Mutating a minibinder against a DUF6455 family protein

The target was a DUF6455 family protein from Tateyamaria sp.

Target sequence: MTTNRLKLFAGIVDQMAHTRGVDLEQAALRGDISTDDISDLVLRCAECTQTQTCQNWLVDQVGTVSDTPRYCRNAHAFRALALASARDT

Starting binder sequence: NRERYREKALIIFIFYARKFKNATGNDDDDDDIKKAVEAIEKHVFAILKKLIGDEDFARELLEELYEEMIEIYKDL

The two are predicted to dock like this:
């Protein structure tokens, strides 16, 4: 995968985490996720066939949402992180 | 698989580079950019050694990626 695609999917993962109220940098500092696990989120996101639909959805979001889109390959991971983040606040 | 580790290394680098830039602001000087990339690379190397279990492999991989990491950092 090209570097430009890696940057693209890293950005999408970060934005999707924010829609779930998760700051990945802070989650890693708390030990809720490792940096290797963050790399796995990005690689899994790169396998998605709905990237344009996802980017269009992200542009429209205001505030936090209760779940990711149904097609999100990282839905389970973001759900777990959102639960962990809520507990830490 | 070398390509998988290359991708993981660059993703981990991007994660730390964004964090580093947010903490220090923009680095405009080539020397400042090299210092930043080398500092971040040290953290990535520690992570890769553990993931791969092979220090020489991790070192050679990051040496191969050095110029790409410079270009990523400039472009963030």

All structures and effects on binding described here were computed, not measured.

The predicted effect of the first binder mutations, p.Ile11Tyr and p.Arg18Asn, was much weaker binding. In the binder's first helix, Ile11 had nestled against target Leu6, Ser39, Val42 and Leu43, while Arg18 only grazed the target. Tyrosine may have been too bulky for this largely nonpolar patch, but the mutant could not be placed reliably, and it was discarded.

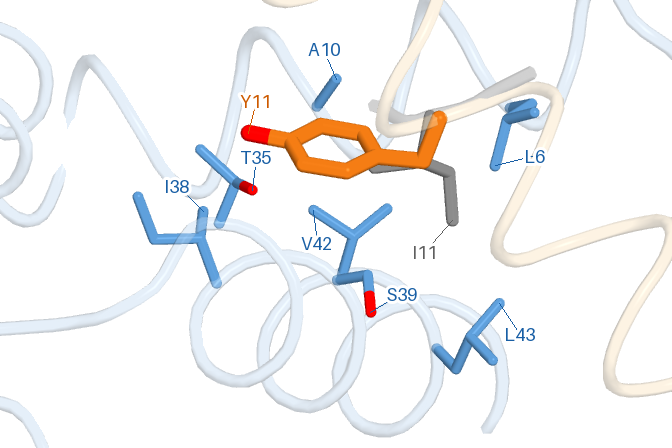
The p.Ile11Tyr mutation, with the old side chain gray, the new one orange, and target residues including Leu6, Val42 and Leu43 blue. Dashes in these pictures mark polar contacts in a single prediction; only those that persist from model to model count as bonds in the text.

Should p.Arg4Glu and p.Ile14Val be made, recognition of the target was predicted to deteriorate sharply. Binder Arg4 had rested on target Leu43, and binder Ile14 on target Leu6 and Lys7. No dependable complex emerged, and the charge reversal could not be separated from the loss of bulk.

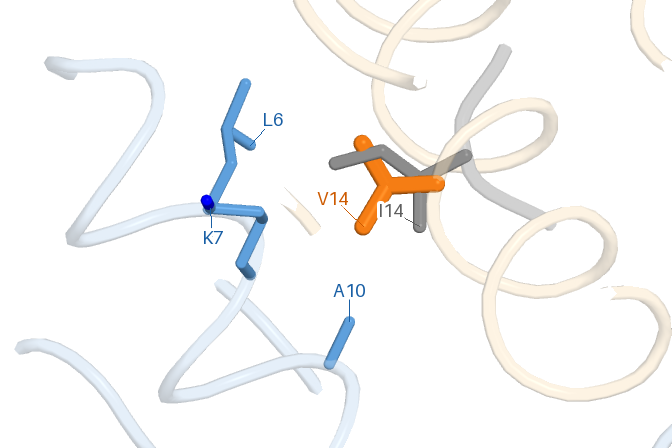
The p.Ile14Val mutation beside target Leu6, Lys7 and Ala10.

For p.Ile11Asp with p.Ile14Val, modelled binding fell far below that of the parent sequence. The binder's position became uncertain, plausibly because burying a carboxylate among the target's leucine and valine side chains is costly.

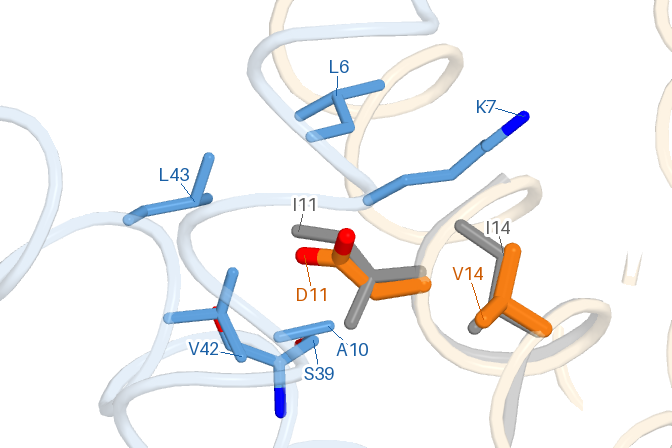
The p.Ile11Asp and p.Ile14Val mutant laid onto the parent's pose, near target Leu6, Lys7, Val42 and Leu43.

The p.Ile14Asp mutant was predicted to bind much less tightly than the parent sequence. Aspartate merely brushed target Lys7 and Ala10, while binder Glu7 lost its packing against target Leu6 and binder Glu68 its hydrogen bond to target Thr3. Nonpolar packing apparently mattered more here than a charge complementary to the lysine.

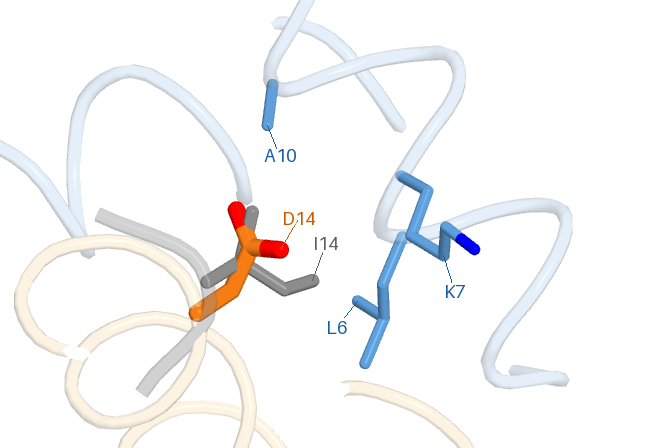
The p.Ile14Asp mutation beside target Leu6, Lys7 and Ala10.

With p.Ile11Val and p.Lys19Ile, the binder was predicted to rank alongside the parent sequence, which was retained. Valine kept the contacts with target Leu6, Ser39 and Val42 but fell short of Leu43. New packing of binder Ile19 on target Glu25, and binder Ile12 on target Ser39, may have compensated.

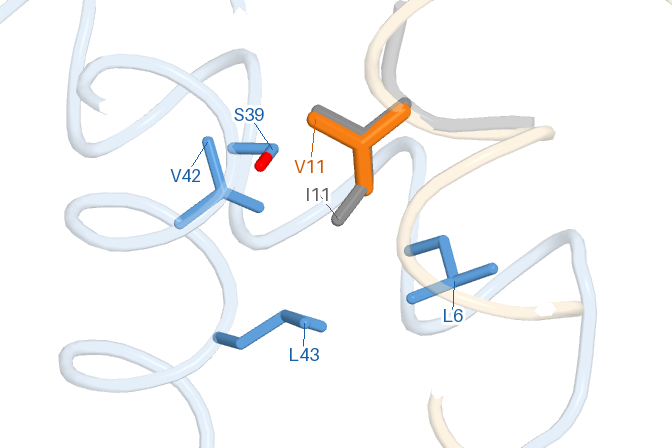
The p.Ile11Val mutation among target Leu6, Ser39, Val42 and Leu43.

The expected effect of p.Phe15Tyr was neither stronger nor weaker binding. Phenylalanine had lain against target Leu24, Glu25, Thr35 and Ile38. Tyrosine gave up the threonine but hydrogen-bonded to the backbone of target Leu24 and Glu25, and binder Arg18 gained a salt bridge to target Asp14. These gains perhaps only repaid the cost of removing polar groups from water, and the mutation was not kept.

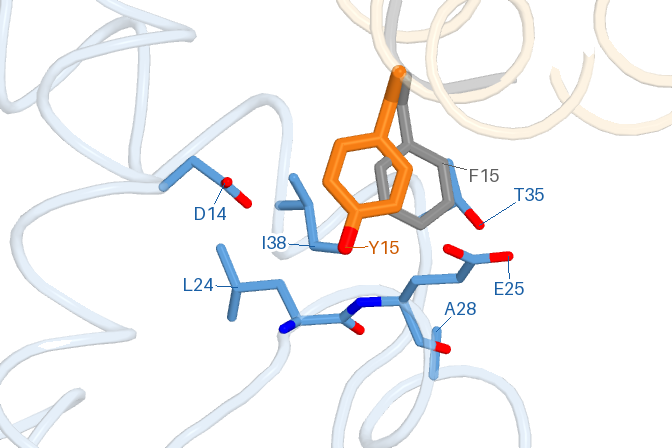
The p.Phe15Tyr mutation near target Asp14, Leu24, Glu25 and Ile38.

Should p.Ile11Leu be made, recognition was expected to deteriorate greatly. No reliable binding mode was found, although leucine matches isoleucine in size and hydrophobicity. Given the tolerance of valine, this suggested a preference for side chains branched at the beta carbon.

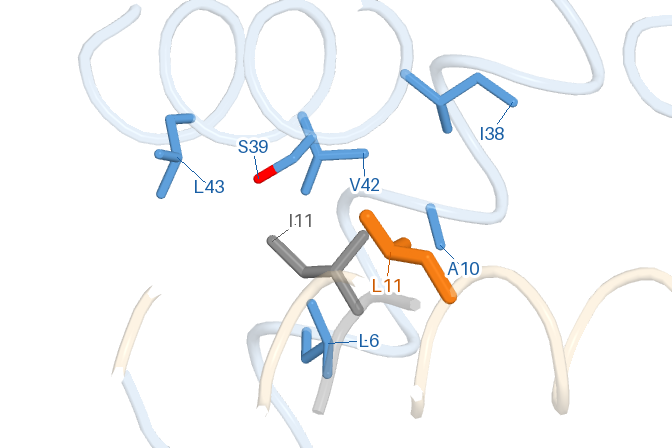
The p.Ile11Leu mutation among target Leu6, Ile38, Val42 and Leu43.

For p.Glu68Asp, in the third helix, predicted binding improved relative to the parent sequence. The shorter acid still touched target Thr3 but no longer hydrogen-bonded to it, so the contacts did not explain the gain. This mutant became the parent sequence.

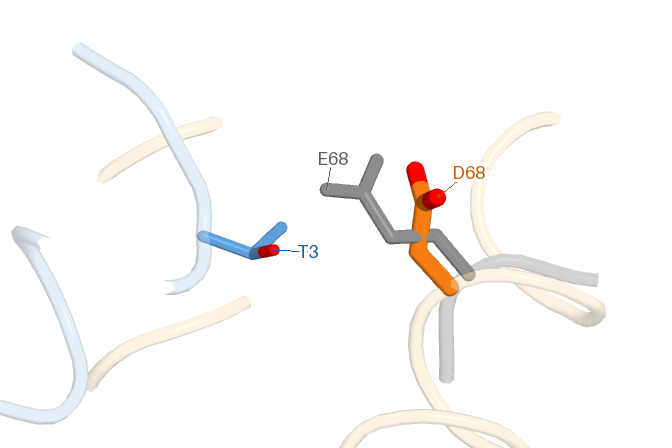
The p.Glu68Asp mutation beside target Thr3.

The mutant carrying p.Ile12Asn and p.Phe15Val was computed to bind far less tightly. Binder position 12 remained marginal, but valine hardly reached target Ile38 and vacated the surface the aromatic ring had covered, a probable source of the loss. Binder Glu3 and Arg6 also lost their hydrogen bonds to the backbone of target Met1.

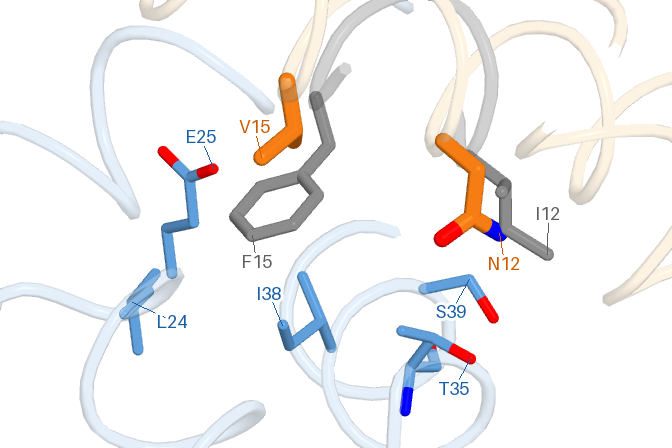
The p.Phe15Val and p.Ile12Asn mutations near target Leu24, Thr35, Ile38 and Ser39.

With p.Ile12Leu and p.Leu51Lys, the binder was expected to rank far below the parent sequence. The new leucine met target Thr35, and the lysine, in the second helix, added a salt bridge to the existing contact with target Asp36. However, binder Glu3 and Arg6 again lost their bonds to target Met1, which may have outweighed the local gains.

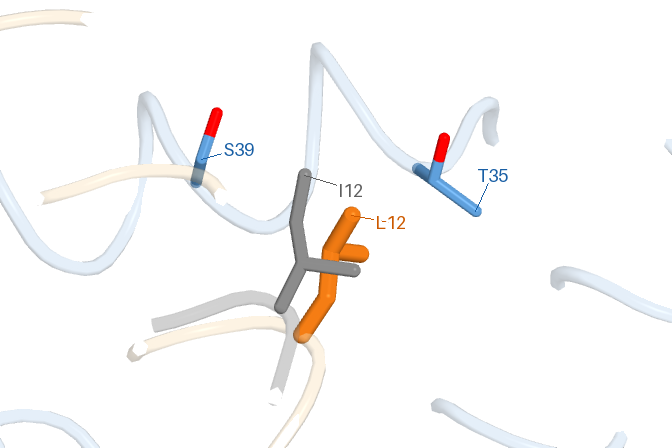
The p.Ile12Leu mutation beside target Thr35 and Ser39.

The computed effect of p.Ile47Leu with p.Asp75Ala was weaker binding. Binder position 47, in the second helix, shifted from target Thr35 to Asp36, while alanine removed the third helix's salt bridge to target Lys7. That lost charge pair was a plausible cause, although neither mutation was tried alone.

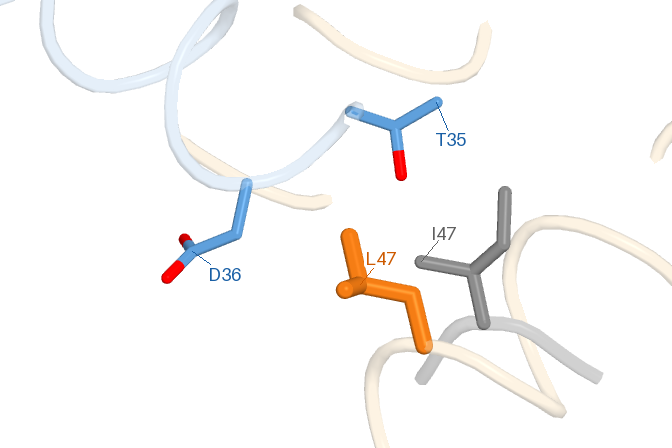
The p.Ile47Leu mutation beside target Thr35 and Asp36.

Should p.Arg6Val be made, recognition was predicted to deteriorate severely. The valine side chain could not replace arginine's hydrogen bond to the backbone of target Met1 and made no lasting contact. Binder Glu3, Glu7 and Lys8 lost contacts too, suggesting that arginine helped seat this end of the first helix.

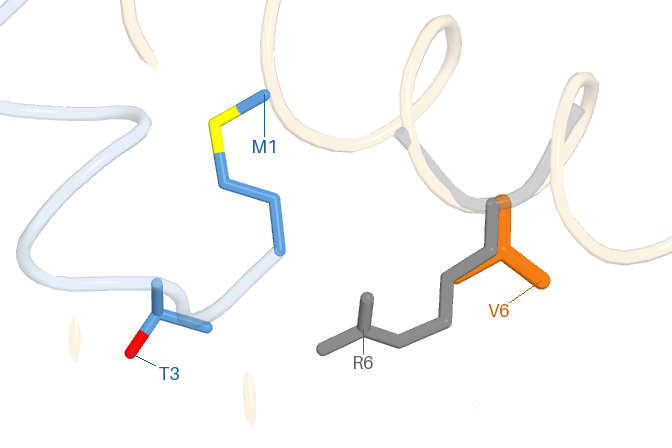
The p.Arg6Val mutation near target Met1 and Thr3.

For p.Lys19His with p.Asp68Tyr, computed binding deteriorated greatly. In the current parent sequence, binder Lys19 formed a salt bridge with target Glu25, which histidine replaced with a hydrogen bond. Tyrosine scarcely met target Thr3, where aspartate had packed, and binder Arg6 lost its bond to target Met1. Either mutation could have been responsible.

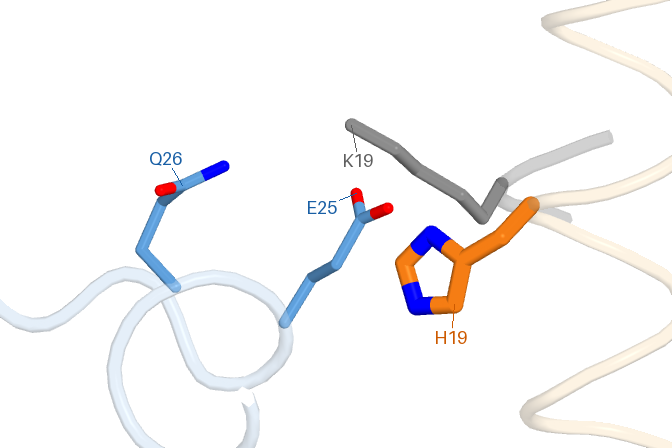
The p.Lys19His mutation beside target Glu25 and Gln26.

The p.Glu3Leu and p.Glu7Phe mutant was expected to bind much less tightly. Both glutamates had hydrogen-bonded to the backbone of target Met1, which nonpolar side chains cannot do. Leucine found no stable partner, and phenylalanine only skimmed target Met1, Leu6 and Leu43, against which binder Glu7 had rested.

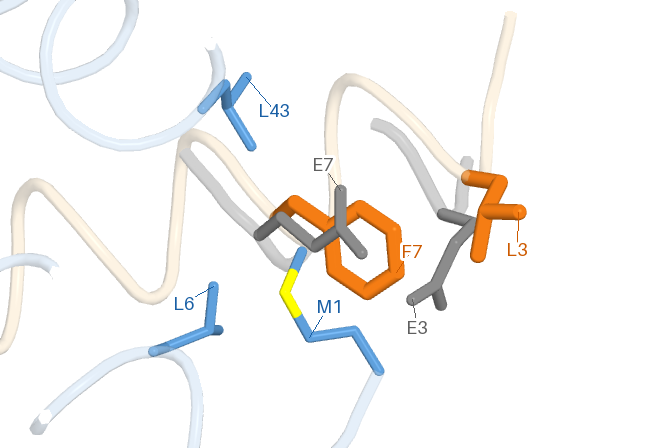
The p.Glu7Phe and p.Glu3Leu mutations near target Met1, Leu6 and Leu43.

With p.Arg6Phe and p.Glu7Leu, the binder was predicted to rank below the parent sequence. Phenylalanine made no persistent contact, whereas leucine preserved the packing against target Met1, Leu6 and Leu43. The hydrogen bonds from binder positions 3, 6 and 7 all disappeared, implying that packing alone was insufficient here.

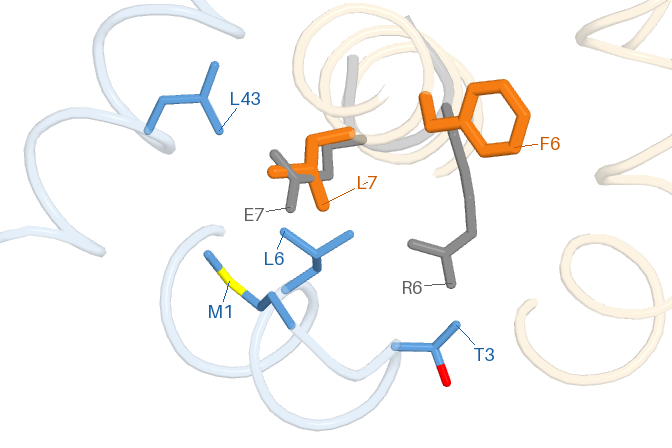
The p.Glu7Leu and p.Arg6Phe mutations near target Met1, Thr3, Leu6 and Leu43.

The predicted effect of p.Lys19Ile with p.Leu51Ile was stronger binding. Binder Ile19 lay against target Glu25 without the former salt bridge, and binder Ile51 touched target Asp36 as leucine had. A closer fit was possible, but the contacts offered no clear explanation. Both mutations joined p.Glu68Asp in the parent sequence.

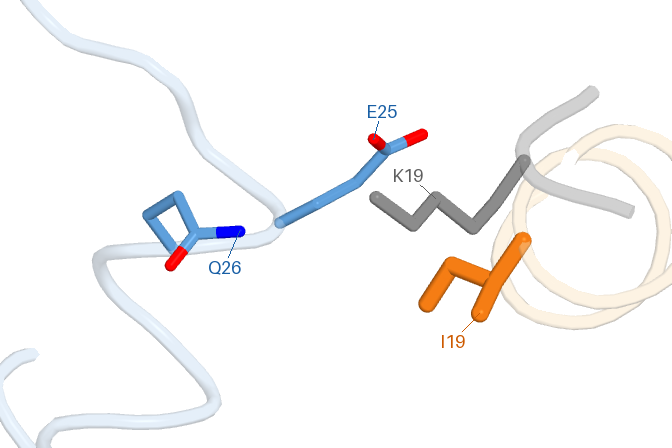
The p.Lys19Ile mutation beside target Glu25 and Gln26.

Should p.Phe15Tyr and p.Tyr16Leu be made, recognition was predicted to improve. Binder Tyr15 kept the ring's packing on target Leu24 and Ile38 but now hydrogen-bonded to target Asp14 and the backbone of target Ala10. Binder Leu16 maintained contact with target Thr35, and binder Ile12 settled against target Thr35 and Asp36, although binder Ile14 and Asp68 lost their packing. Since p.Phe15Tyr alone had been neutral earlier, any benefit from it probably depended on the neighboring leucine or the intervening mutations. Both changes were carried forward.

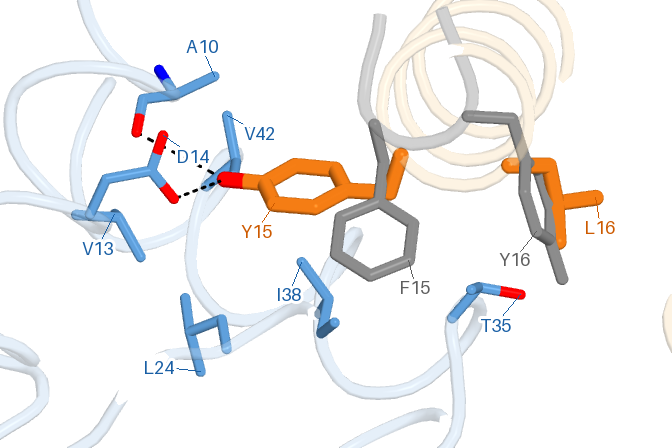
The p.Phe15Tyr and p.Tyr16Leu mutations among target Ala10, Asp14, Leu24, Thr35 and Ile38.

For p.Glu3Gln with p.Lys8Tyr, modelled binding deteriorated sharply relative to the new parent sequence. Binder Lys8 had formed salt bridges with target Asp36 and Asp40. Tyrosine covered this acidic patch and hydrogen-bonded to target Asp40, but supplied no positive charge. Binder positions 3 and 6 also lost their bonds to target Met1, so both sites may have contributed.

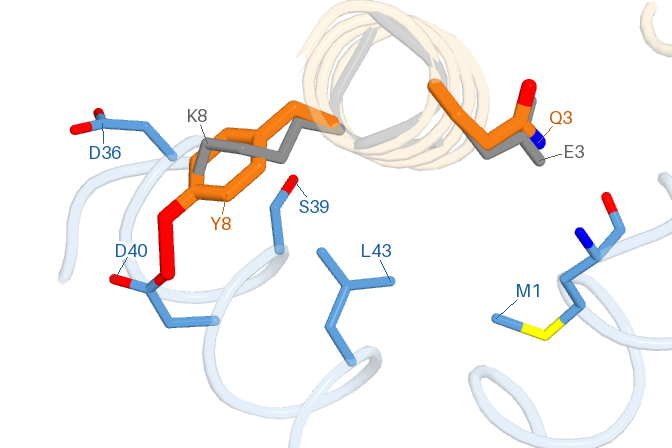
The p.Lys8Tyr and p.Glu3Gln mutations near target Met1, Asp36, Ser39 and Asp40.

The p.Ile11Tyr mutant was predicted to bind far less tightly than the parent sequence. With isoleucine gone from between target Leu6, Ser39, Val42 and Leu43, no trustworthy complex was obtained. Here tyrosine alone sufficed to cause the loss, presumably by overfilling the site.

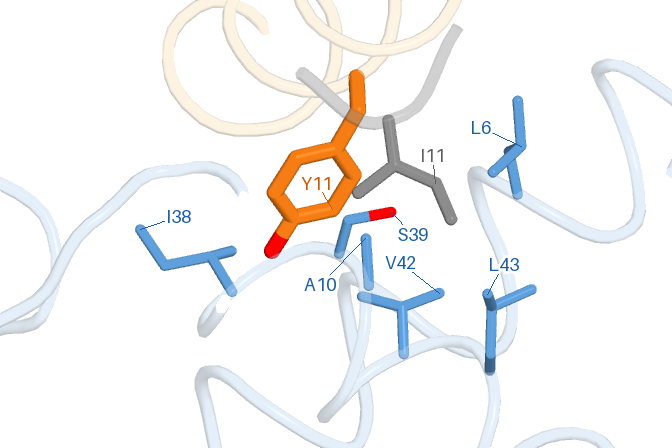
The p.Ile11Tyr mutation among target Leu6, Ser39, Val42 and Leu43.

The best design combined p.Phe15Tyr, p.Tyr16Leu, p.Lys19Ile, p.Leu51Ile and p.Glu68Asp. Its interface was modelled with confidence, and its predicted binding was far better than that of the starting binder.

Final binder sequence: NRERYREKALIIFIYLARIFKNATGNDDDDDDIKKAVEAIEKHVFAILKKIIGDEDFARELLEELYEDMIEIYKDL

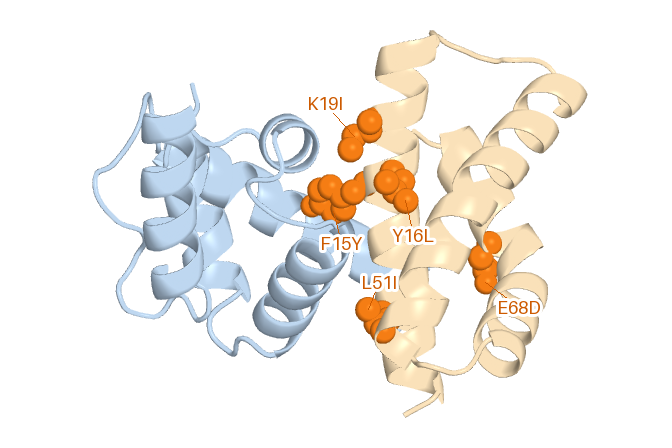
The final complex, with the target pale blue, the binder pale orange, and side chains that differ from the start as orange spheres.

Overall, the predictions favored an interface carried by the binder's first helix. Position 11 needed a beta-branched nonpolar side chain against target Leu6, Val42 and Leu43. Binder position 15 suited an aromatic ring against target Leu24 and Ile38, in the best design a tyrosine accompanied by nonpolar binder Ile12, Leu16 and Ile19. Around this core, the predictions favored binder Glu3, Arg6 and Glu7 for hydrogen bonding to the backbone of target Met1, binder Lys8 opposite target Asp36 and Asp40, and binder Asp75 opposite target Lys7. Binder Ile51 and Asp68 were retained without an evident structural reason. The changes to avoid in the binder were leucine, tyrosine or aspartate at position 11, aspartate at 14, and nonpolar replacements for the residues bonding to target Met1. On the less certain evidence of paired mutations, the predictions also argued against shrinking position 15 or removing the charges at 8 and 75.